Interviewer: The target is the lysozyme inhibitor LprI N-terminal domain-containing protein from Helicobacter canis: MCIAKAGFYVLMCSLCSLRADVEFRSSWQGHYTHKAHKDYTIAIKSCANNLCTLIITKDTKDSTPKLIYQATLRLLDYTRAEVDSACDFALETHLLESSELQIPLHLAITKNTCLQEAPLQVSPHPNKKSNMWERVVVYPSFDCAKARTNNERSICTSTSLTTPLQDIVLNDIYALLLQSLPKQARKSLKASQKQWLSELMLCDGDEQCIAQGYKARIFELENLYASYL

The starting binder is a nanobody, numbered sequentially rather than by an antibody scheme: QVKLEESGGGLVQAGGSLRLSCAASGSLFLLKTIGWFRQAPGKEREFVADIGVGSGKTYYADSVKGRFTIYRDNYKNTVYLQMNSLKPEDTAVYYCNAVLRVSGVQYWGQGTQVTVSS

Predicted complex (target, then binder):
Amino acid sequence: MCIAKAGFYVLMCSLCSLRADVEFRSSWQGHYTHKAHKDYTIAIKSCANNLCTLIITKDTKDSTPKLIYQATLRLLDYTRAEVDSACDFALETHLLESSELQIPLHLAITKNTCLQEAPLQVSPHPNKKSNMWERVVVYPSFDCAKARTNNERSICTSTSLTTPLQDIVLNDIYALLLQSLPKQARKSLKASQKQWLSELMLCDGDEQCIAQGYKARIFELENLYASYL
Amino acid sequence: QVKLEESGGGLVQAGGSLRLSCAASGSLFLLKTIGWFRQAPGKEREFVADIGVGSGKTYYADSVKGRFTIYRDNYKNTVYLQMNSLKPEDTAVYYCNAVLRVSGVQYWGQGTQVTVSS
């Protein structure tokens, strides 16, 4: 049955399937900088249902960054996104370095009819790292302004990308499982997740402990999803 | 079980073309790579081509470079193998293969027959 809810998406048909959107946010959320354009920042944040807020700012000498552009970014898949507007602005993620999580850390601008800023023009030779925007901050799955536990504070203040990447990936897999599993398996998953979080609290902010706990749980959740299907 | 369903095989004359499709159940989010292997009668299964889900990077066996192109549908859980300039030695069962992103566990389709006649 297709259900309409006020003030948002409507799926209307007698034959429609309600498709749960796959969350791609782990490949996108964060801040990106470019070595050739050090005063510009591309931020992709607040991703839900494959829609994100795209914010581009320029540093000023007055310490308040100037807003250059803000738009709704639609994530098309793991590697492509485009703004939801009359003009074209499109982004492509690139995985240039091997990692356990296989998460891209580079961004190329592939279309731009929206902006005239020279630094924001289409990326030349987008497979070359020096021509790309580098992801320098990863936003975890929770609001860092509301961090309460020592683990959350440690993730939010980490000088590496490891634990915030792990957090967003783990929670994306968890959300995918909740959408995909039958009711009895969902109940078991929720219970095991509560137990895992309780055990992770014993890390008490130790970043290496947190990273190892996340690594093991991501492995378990991925295998659970694969075994279900 | 990640399920992989191949289609598009068949009989074709040498020099002809075919396009194979592999549809994956579930989300490509969990995959590192998805691609193709083939096995001719009496021979070992051999790598043909794959594509990285996160990277989009493609790899080809030397025997198919320049003739085969792998690509994915950005809106579906489907990967295609375009096979051009087919030769009798391309005759094989073609298997879709997916590798999980973190664990590296592999899943295989049931295979689709490609036969290239002279």

How does it sit?

Designer: Every structure and effect here is computed, not measured. CDR3 lies against a target helix carrying Ile218, Phe219 and Glu222, and the backbone of binder residues 101 to 103 hydrogen-bonds to that glutamate. CDR1 covers the target's Tyr78, Ile173, Leu176 and Tyr225, while CDR2 touches its Tyr78 and Leu95.

Interviewer: Take L28W, K32Q and Y107F together. In CDR1, Leu28 grazes target Tyr78 and Lys32 rests on target Gln102; in CDR3, Tyr107 brushes target Ala226. Is this an upgrade?

Designer: No, a predicted downgrade. The variant has no reliable placement, so its contacts cannot tell us which substitution is responsible.

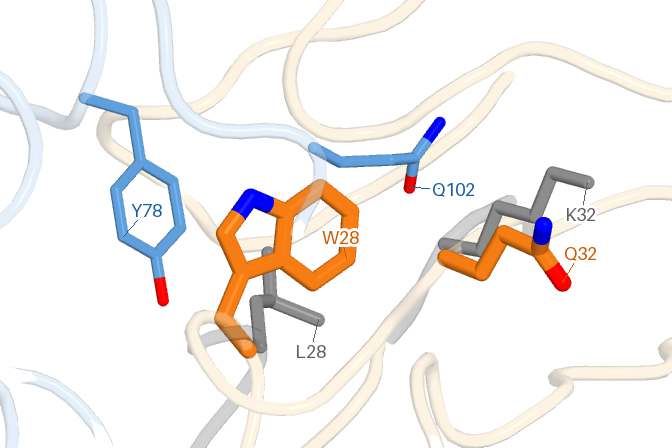
K32Q and L28W near target Tyr78 and Gln102, with old side chains gray, new ones orange and target residues blue. These views use one predicted model apiece and draw its polar contacts as dashes; some don't hold up in repeat predictions, and the text doesn't count them.

Interviewer: CDR3's Arg101 hydrogen-bonds to the backbone of target Leu101 and leans on target Gln102, besides its own backbone bond to Glu222. Does R101S hurt binding?

Designer: Yes, it hurts predicted binding badly, leaving no dependable pose. Serine keeps the backbone but is probably too short to reach that target loop.

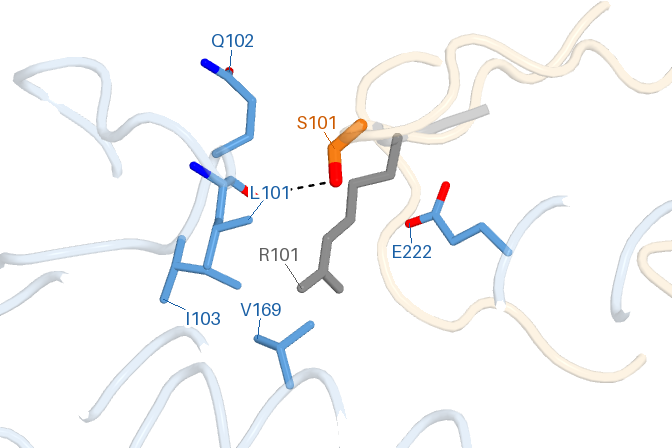
R101S beside target Leu101, Gln102 and Glu222.

Interviewer: CDR1's Phe29 packs against target Tyr78, Asp172 and Ile173, and CDR2's Gly54 skims target Thr79 and Leu95. With F29Y, G54S and R101F, does the binder hold on any differently?

Designer: Yes, it is predicted to lose much of its hold, with no clear docking. Removing Arg101 again could be enough, though the other substitutions may contribute.

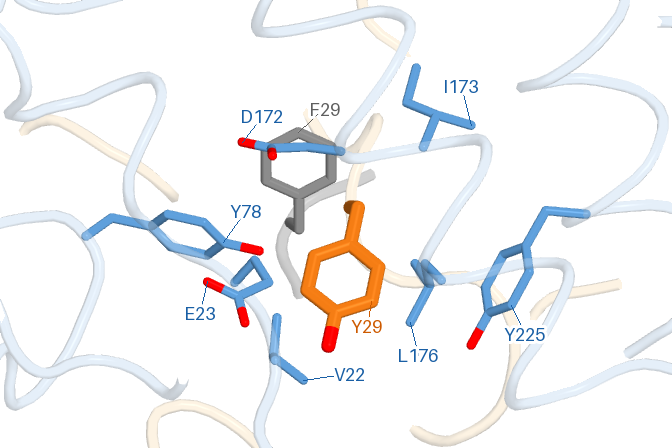
F29Y laid onto the earlier design's pose, near target Tyr78, Asp172 and Ile173.

Interviewer: CDR1's Ser27 touches target Leu176, Leu28 grazes Tyr78, and CDR3's Leu100 lies on target Glu222. What is the net effect of S27R, L28F and L100W?

Designer: A net loss in predicted binding, and the pose becomes uncertain. All three add bulk, so crowding is plausible. The starting design remains the working design.

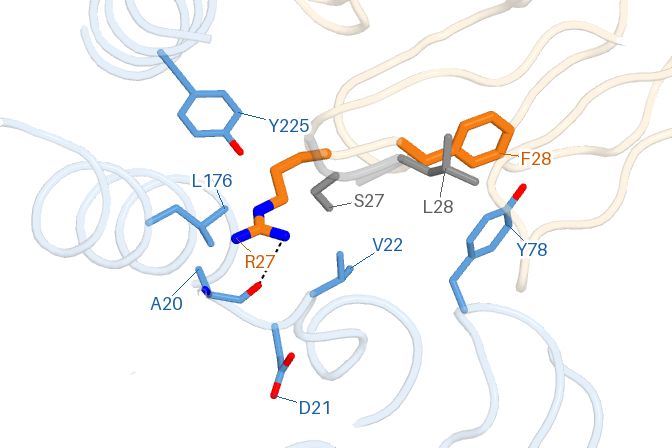
S27R and L28F near target Tyr78, Leu176 and Tyr225.

Interviewer: Is G54Y alone an upgrade, given that the glycine hardly meets target Thr79 and Leu95?

Designer: Yes, a predicted upgrade, and it becomes the working design. Tyr54 packs against the target's Tyr78 and Pro104. Aromatic rings pair well with both tyrosine and proline, and this one probably fills space that glycine leaves empty.

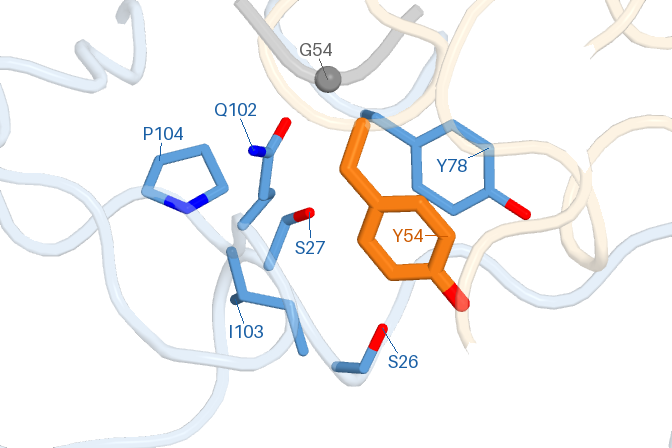
G54Y with target Tyr78 and Pro104.

Interviewer: CDR3's Val102 sits against target Ile218, Phe219 and Glu222. Does V102F hurt binding?

Designer: No, predicted binding is essentially unchanged, so valine stays. The ring reaches target Leu101, Val169 and Ile173 but gives up Phe219, and binder Arg101 loses its packing on Leu101. The gains and losses may cancel.

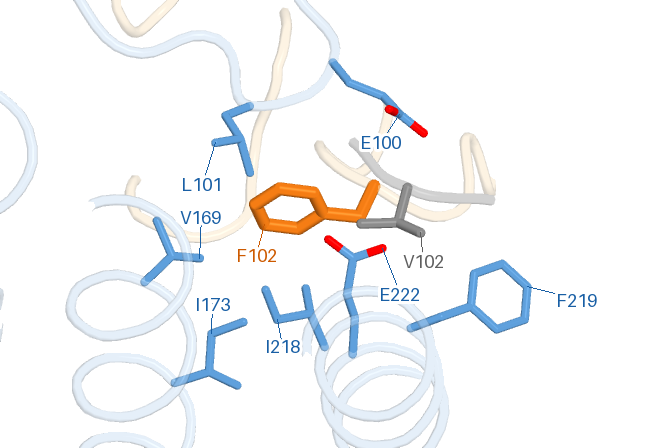
V102F among target Leu101, Val169, Ile173, Ile218 and Phe219.

Interviewer: In CDR1, Gly26 brushes target Tyr225 and Leu229, and Leu30 packs against target Ile173 and Tyr225. CDR3's Ser103 touches target Phe219 and hydrogen-bonds to Glu222. Do G26K, L30Y and S103A change the hold?

Designer: Yes, the predicted hold is far weaker, without a trustworthy pose. Alanine lacks the hydroxyl that bonds to Glu222, and tyrosine may overfill the leucine's hydrophobic site, but neither is tested alone.

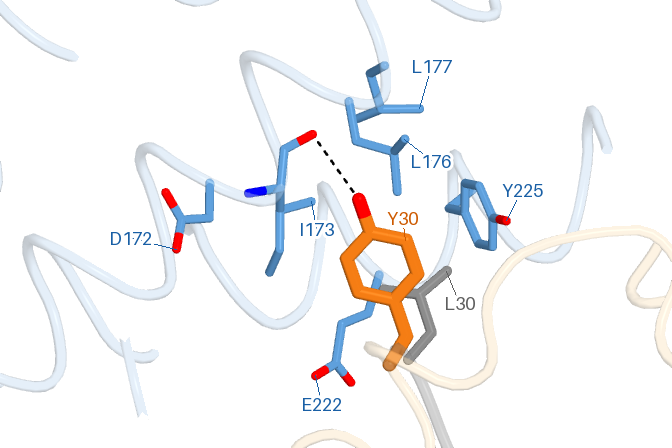
L30Y near target Ile173, Leu176 and Tyr225.

Interviewer: Tyr54 lies on target Tyr78 and Pro104, Leu100 on Glu222, and Val102 on Ile218, Phe219 and Glu222. What is the net effect of Y54F, L100F and V102I?

Designer: No net effect on predicted binding, so the working design stands. Phe54 keeps the same partners, suggesting that the ring matters more than the hydroxyl. Phe100 adds target Tyr225 and Ala226, and Ile102 adds target Leu101. The contacts don't explain why that brings no gain.

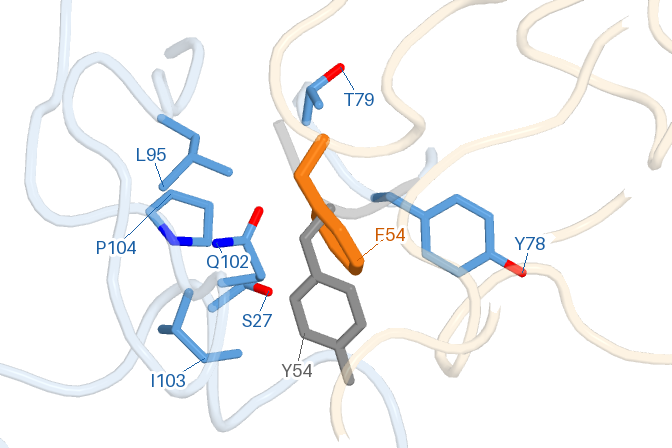
Y54F beside target Tyr78 and Pro104.

Interviewer: Gly26 is at the edge of target Tyr225 and Leu229, Leu100 is on Glu222, and Arg101 touches target Leu101 while its backbone bonds to Glu222. Is G26L with L100K and R101M an upgrade?

Designer: No, a large predicted downgrade, with no convincing pose. Methionine has much of arginine's length but lacks its charge and hydrogen-bond donors. That may matter, though either accompanying substitution could also be responsible.

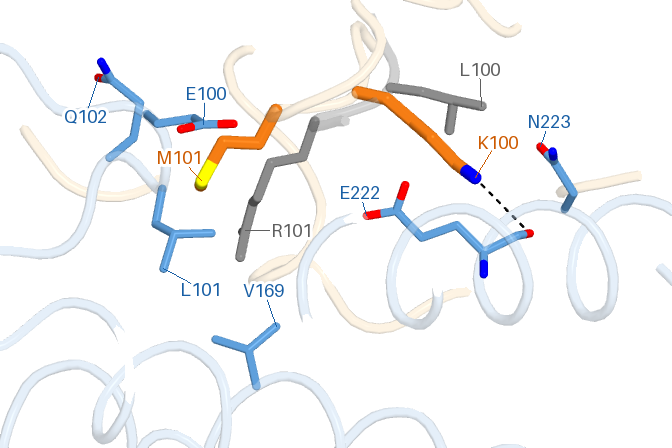
R101M and L100K near target Leu101, Gln102 and Glu222.

Interviewer: Neither Gly56 in CDR2 nor Val105 in CDR3 has a steady target contact, while Val102 has its Ile218, Phe219 and Glu222 site. Do G56R, V102F and V105R hurt binding?

Designer: No, they help predicted binding, and all three enter the working design. Arg56 forms a salt bridge with target Glu92 and hydrogen bonds to Thr79, His94 and the Thr93 backbone. Phe102 adds target Gln102, Val169 and Ile173, while Arg105 only grazes target Asn223. Binder Tyr59 also gains a hydrogen bond to target Glu97. Since V102F alone is neutral, Arg56's polar network is the likeliest explanation, but no variant isolates it.

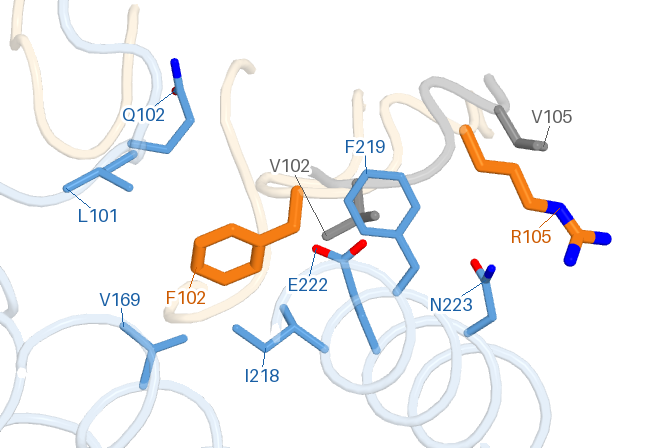
V102F and V105R near target Val169, Ile218, Phe219 and Asn223.

Interviewer: Leu100 now rests on target Glu222 and Ala226. If we swap in L100K alone, does the binder hold on differently?

Designer: Yes, its predicted hold drops sharply, and no pose is credible. Lysine might seem a natural partner for glutamate, but Glu222 already bonds with CDR3. This position probably needs a nonpolar surface against the helix.

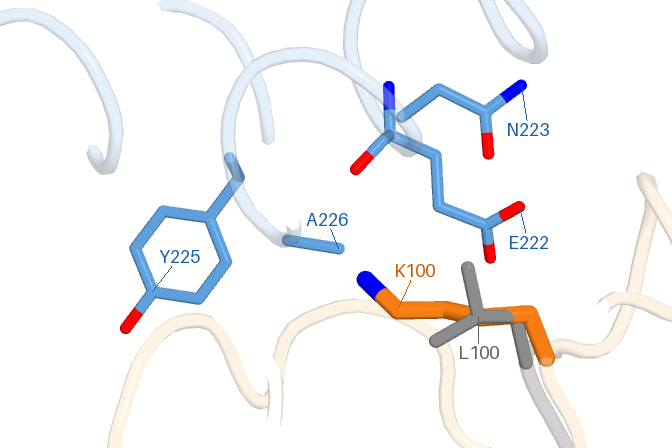
L100K laid onto the earlier design's pose, near target Glu222 and Ala226.

Interviewer: What is the net effect of T33S, V99I and L100F? Thr33 in CDR1 and Val99 in CDR3 make no steady target contact, and Leu100 still touches Glu222 and Ala226.

Designer: A net gain in predicted binding, making this the working design. Phe100 keeps both partners and reaches target Leu229, while binder Arg105 settles against Ala226. Ser33 and Ile99 still have no steady contact, though they might adjust the loops. The ring may help, but L100F also appears in an earlier neutral variant, so it cannot take sole credit.

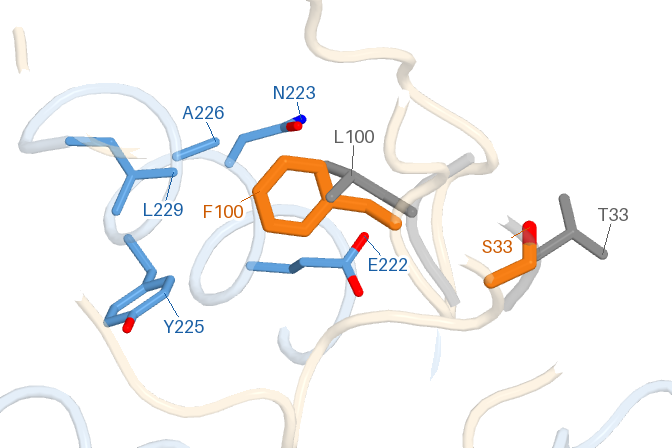
L100F and T33S, with target Glu222, Ala226 and Leu229.

Interviewer: Leu28 now packs on target Tyr78 and bonds to it through its backbone. CDR2's Tyr59 bonds to target Glu97, and Phe102 contacts target Gln102, Val169, Ile173, Ile218 and Glu222. Is L28F with Y59A and F102L an upgrade?

Designer: No, a steep predicted downgrade. Phe28 keeps the Tyr78 contacts, but Ala59 loses Glu97. Leu102 gains target Leu101 while dropping Gln102, Val169 and Ile173, and binder Tyr54 leaves target Leu95. Weakening CDR2 and CDR3 together may explain it, although the small valine does as well as phenylalanine at 102 earlier.

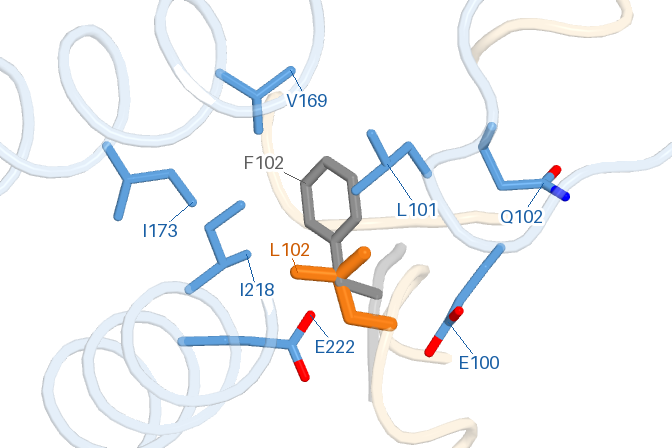
F102L among target Leu101, Val169, Ile173 and Ile218.

Interviewer: Tyr59 bonds to target Glu97, Phe100 covers Glu222, Ala226 and Leu229, and Ser103 touches Phe219 and bonds to Glu222. Do Y59F, F100E and S103G hurt binding?

Designer: Yes, they hurt predicted binding severely, and the placement is unresolved. Two hydrogen-bonding hydroxyls disappear, and a negative charge arrives beside Glu222. Any of these could contribute.

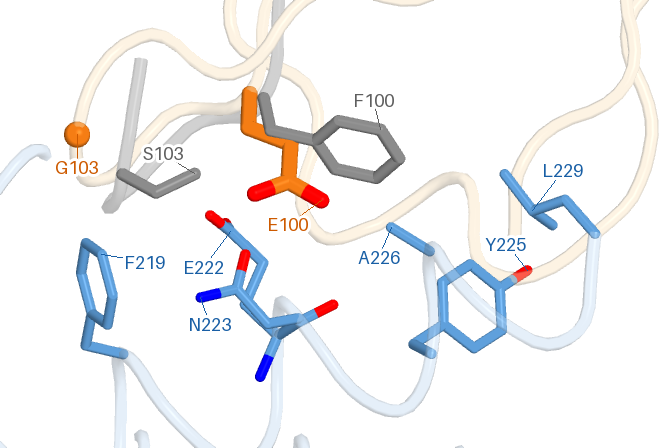
S103G and F100E laid onto the earlier design's pose, near target Phe219, Glu222 and Leu229.

Interviewer: Which design is best overall?

Designer: The one carrying T33S, G54Y, G56R, V99I, L100F, V102F and V105R. Its predicted binding is far better than the start's, with moderate confidence in the interface: QVKLEESGGGLVQAGGSLRLSCAASGSLFLLKSIGWFRQAPGKEREFVADIGVYSRKTYYADSVKGRFTIYRDNYKNTVYLQMNSLKPEDTAVYYCNAIFRFSGRQYWGQGTQVTVSS

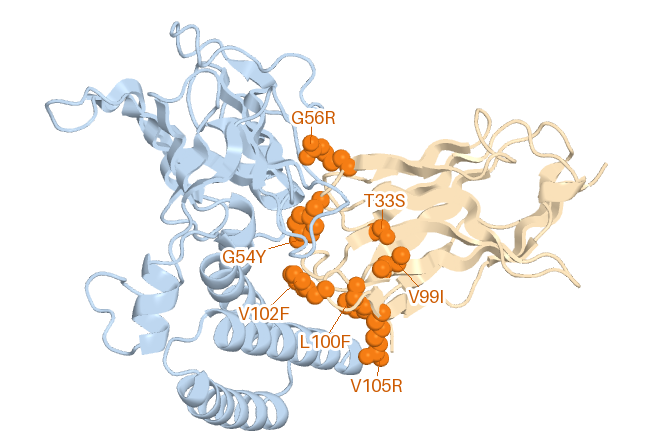
The final complex, target pale blue and binder pale orange, with side chains that differ from the start as orange spheres.

Interviewer: What does this target want from a binder?

Designer: The predictions favor a CDR3 whose backbone bonds to target Glu222, with arginine at binder position 101, serine at 103 and hydrophobic residues at 100 and 102. Valine and phenylalanine both suit 102. In CDR1, they favor keeping Phe29 and Leu30 against target Ile173. In CDR2, they favor an aromatic ring at 54 against target Tyr78 and, with less direct evidence, Arg56 and Tyr59 facing target Glu92 and Glu97.

The clearest things to avoid are shortening Arg101 to serine and putting lysine at 100. Glutamate at 100, bulkier residues in CDR1 and loss of the hydroxyls at 59 or 103 also accompany weaker predicted binding, but only in combined variants.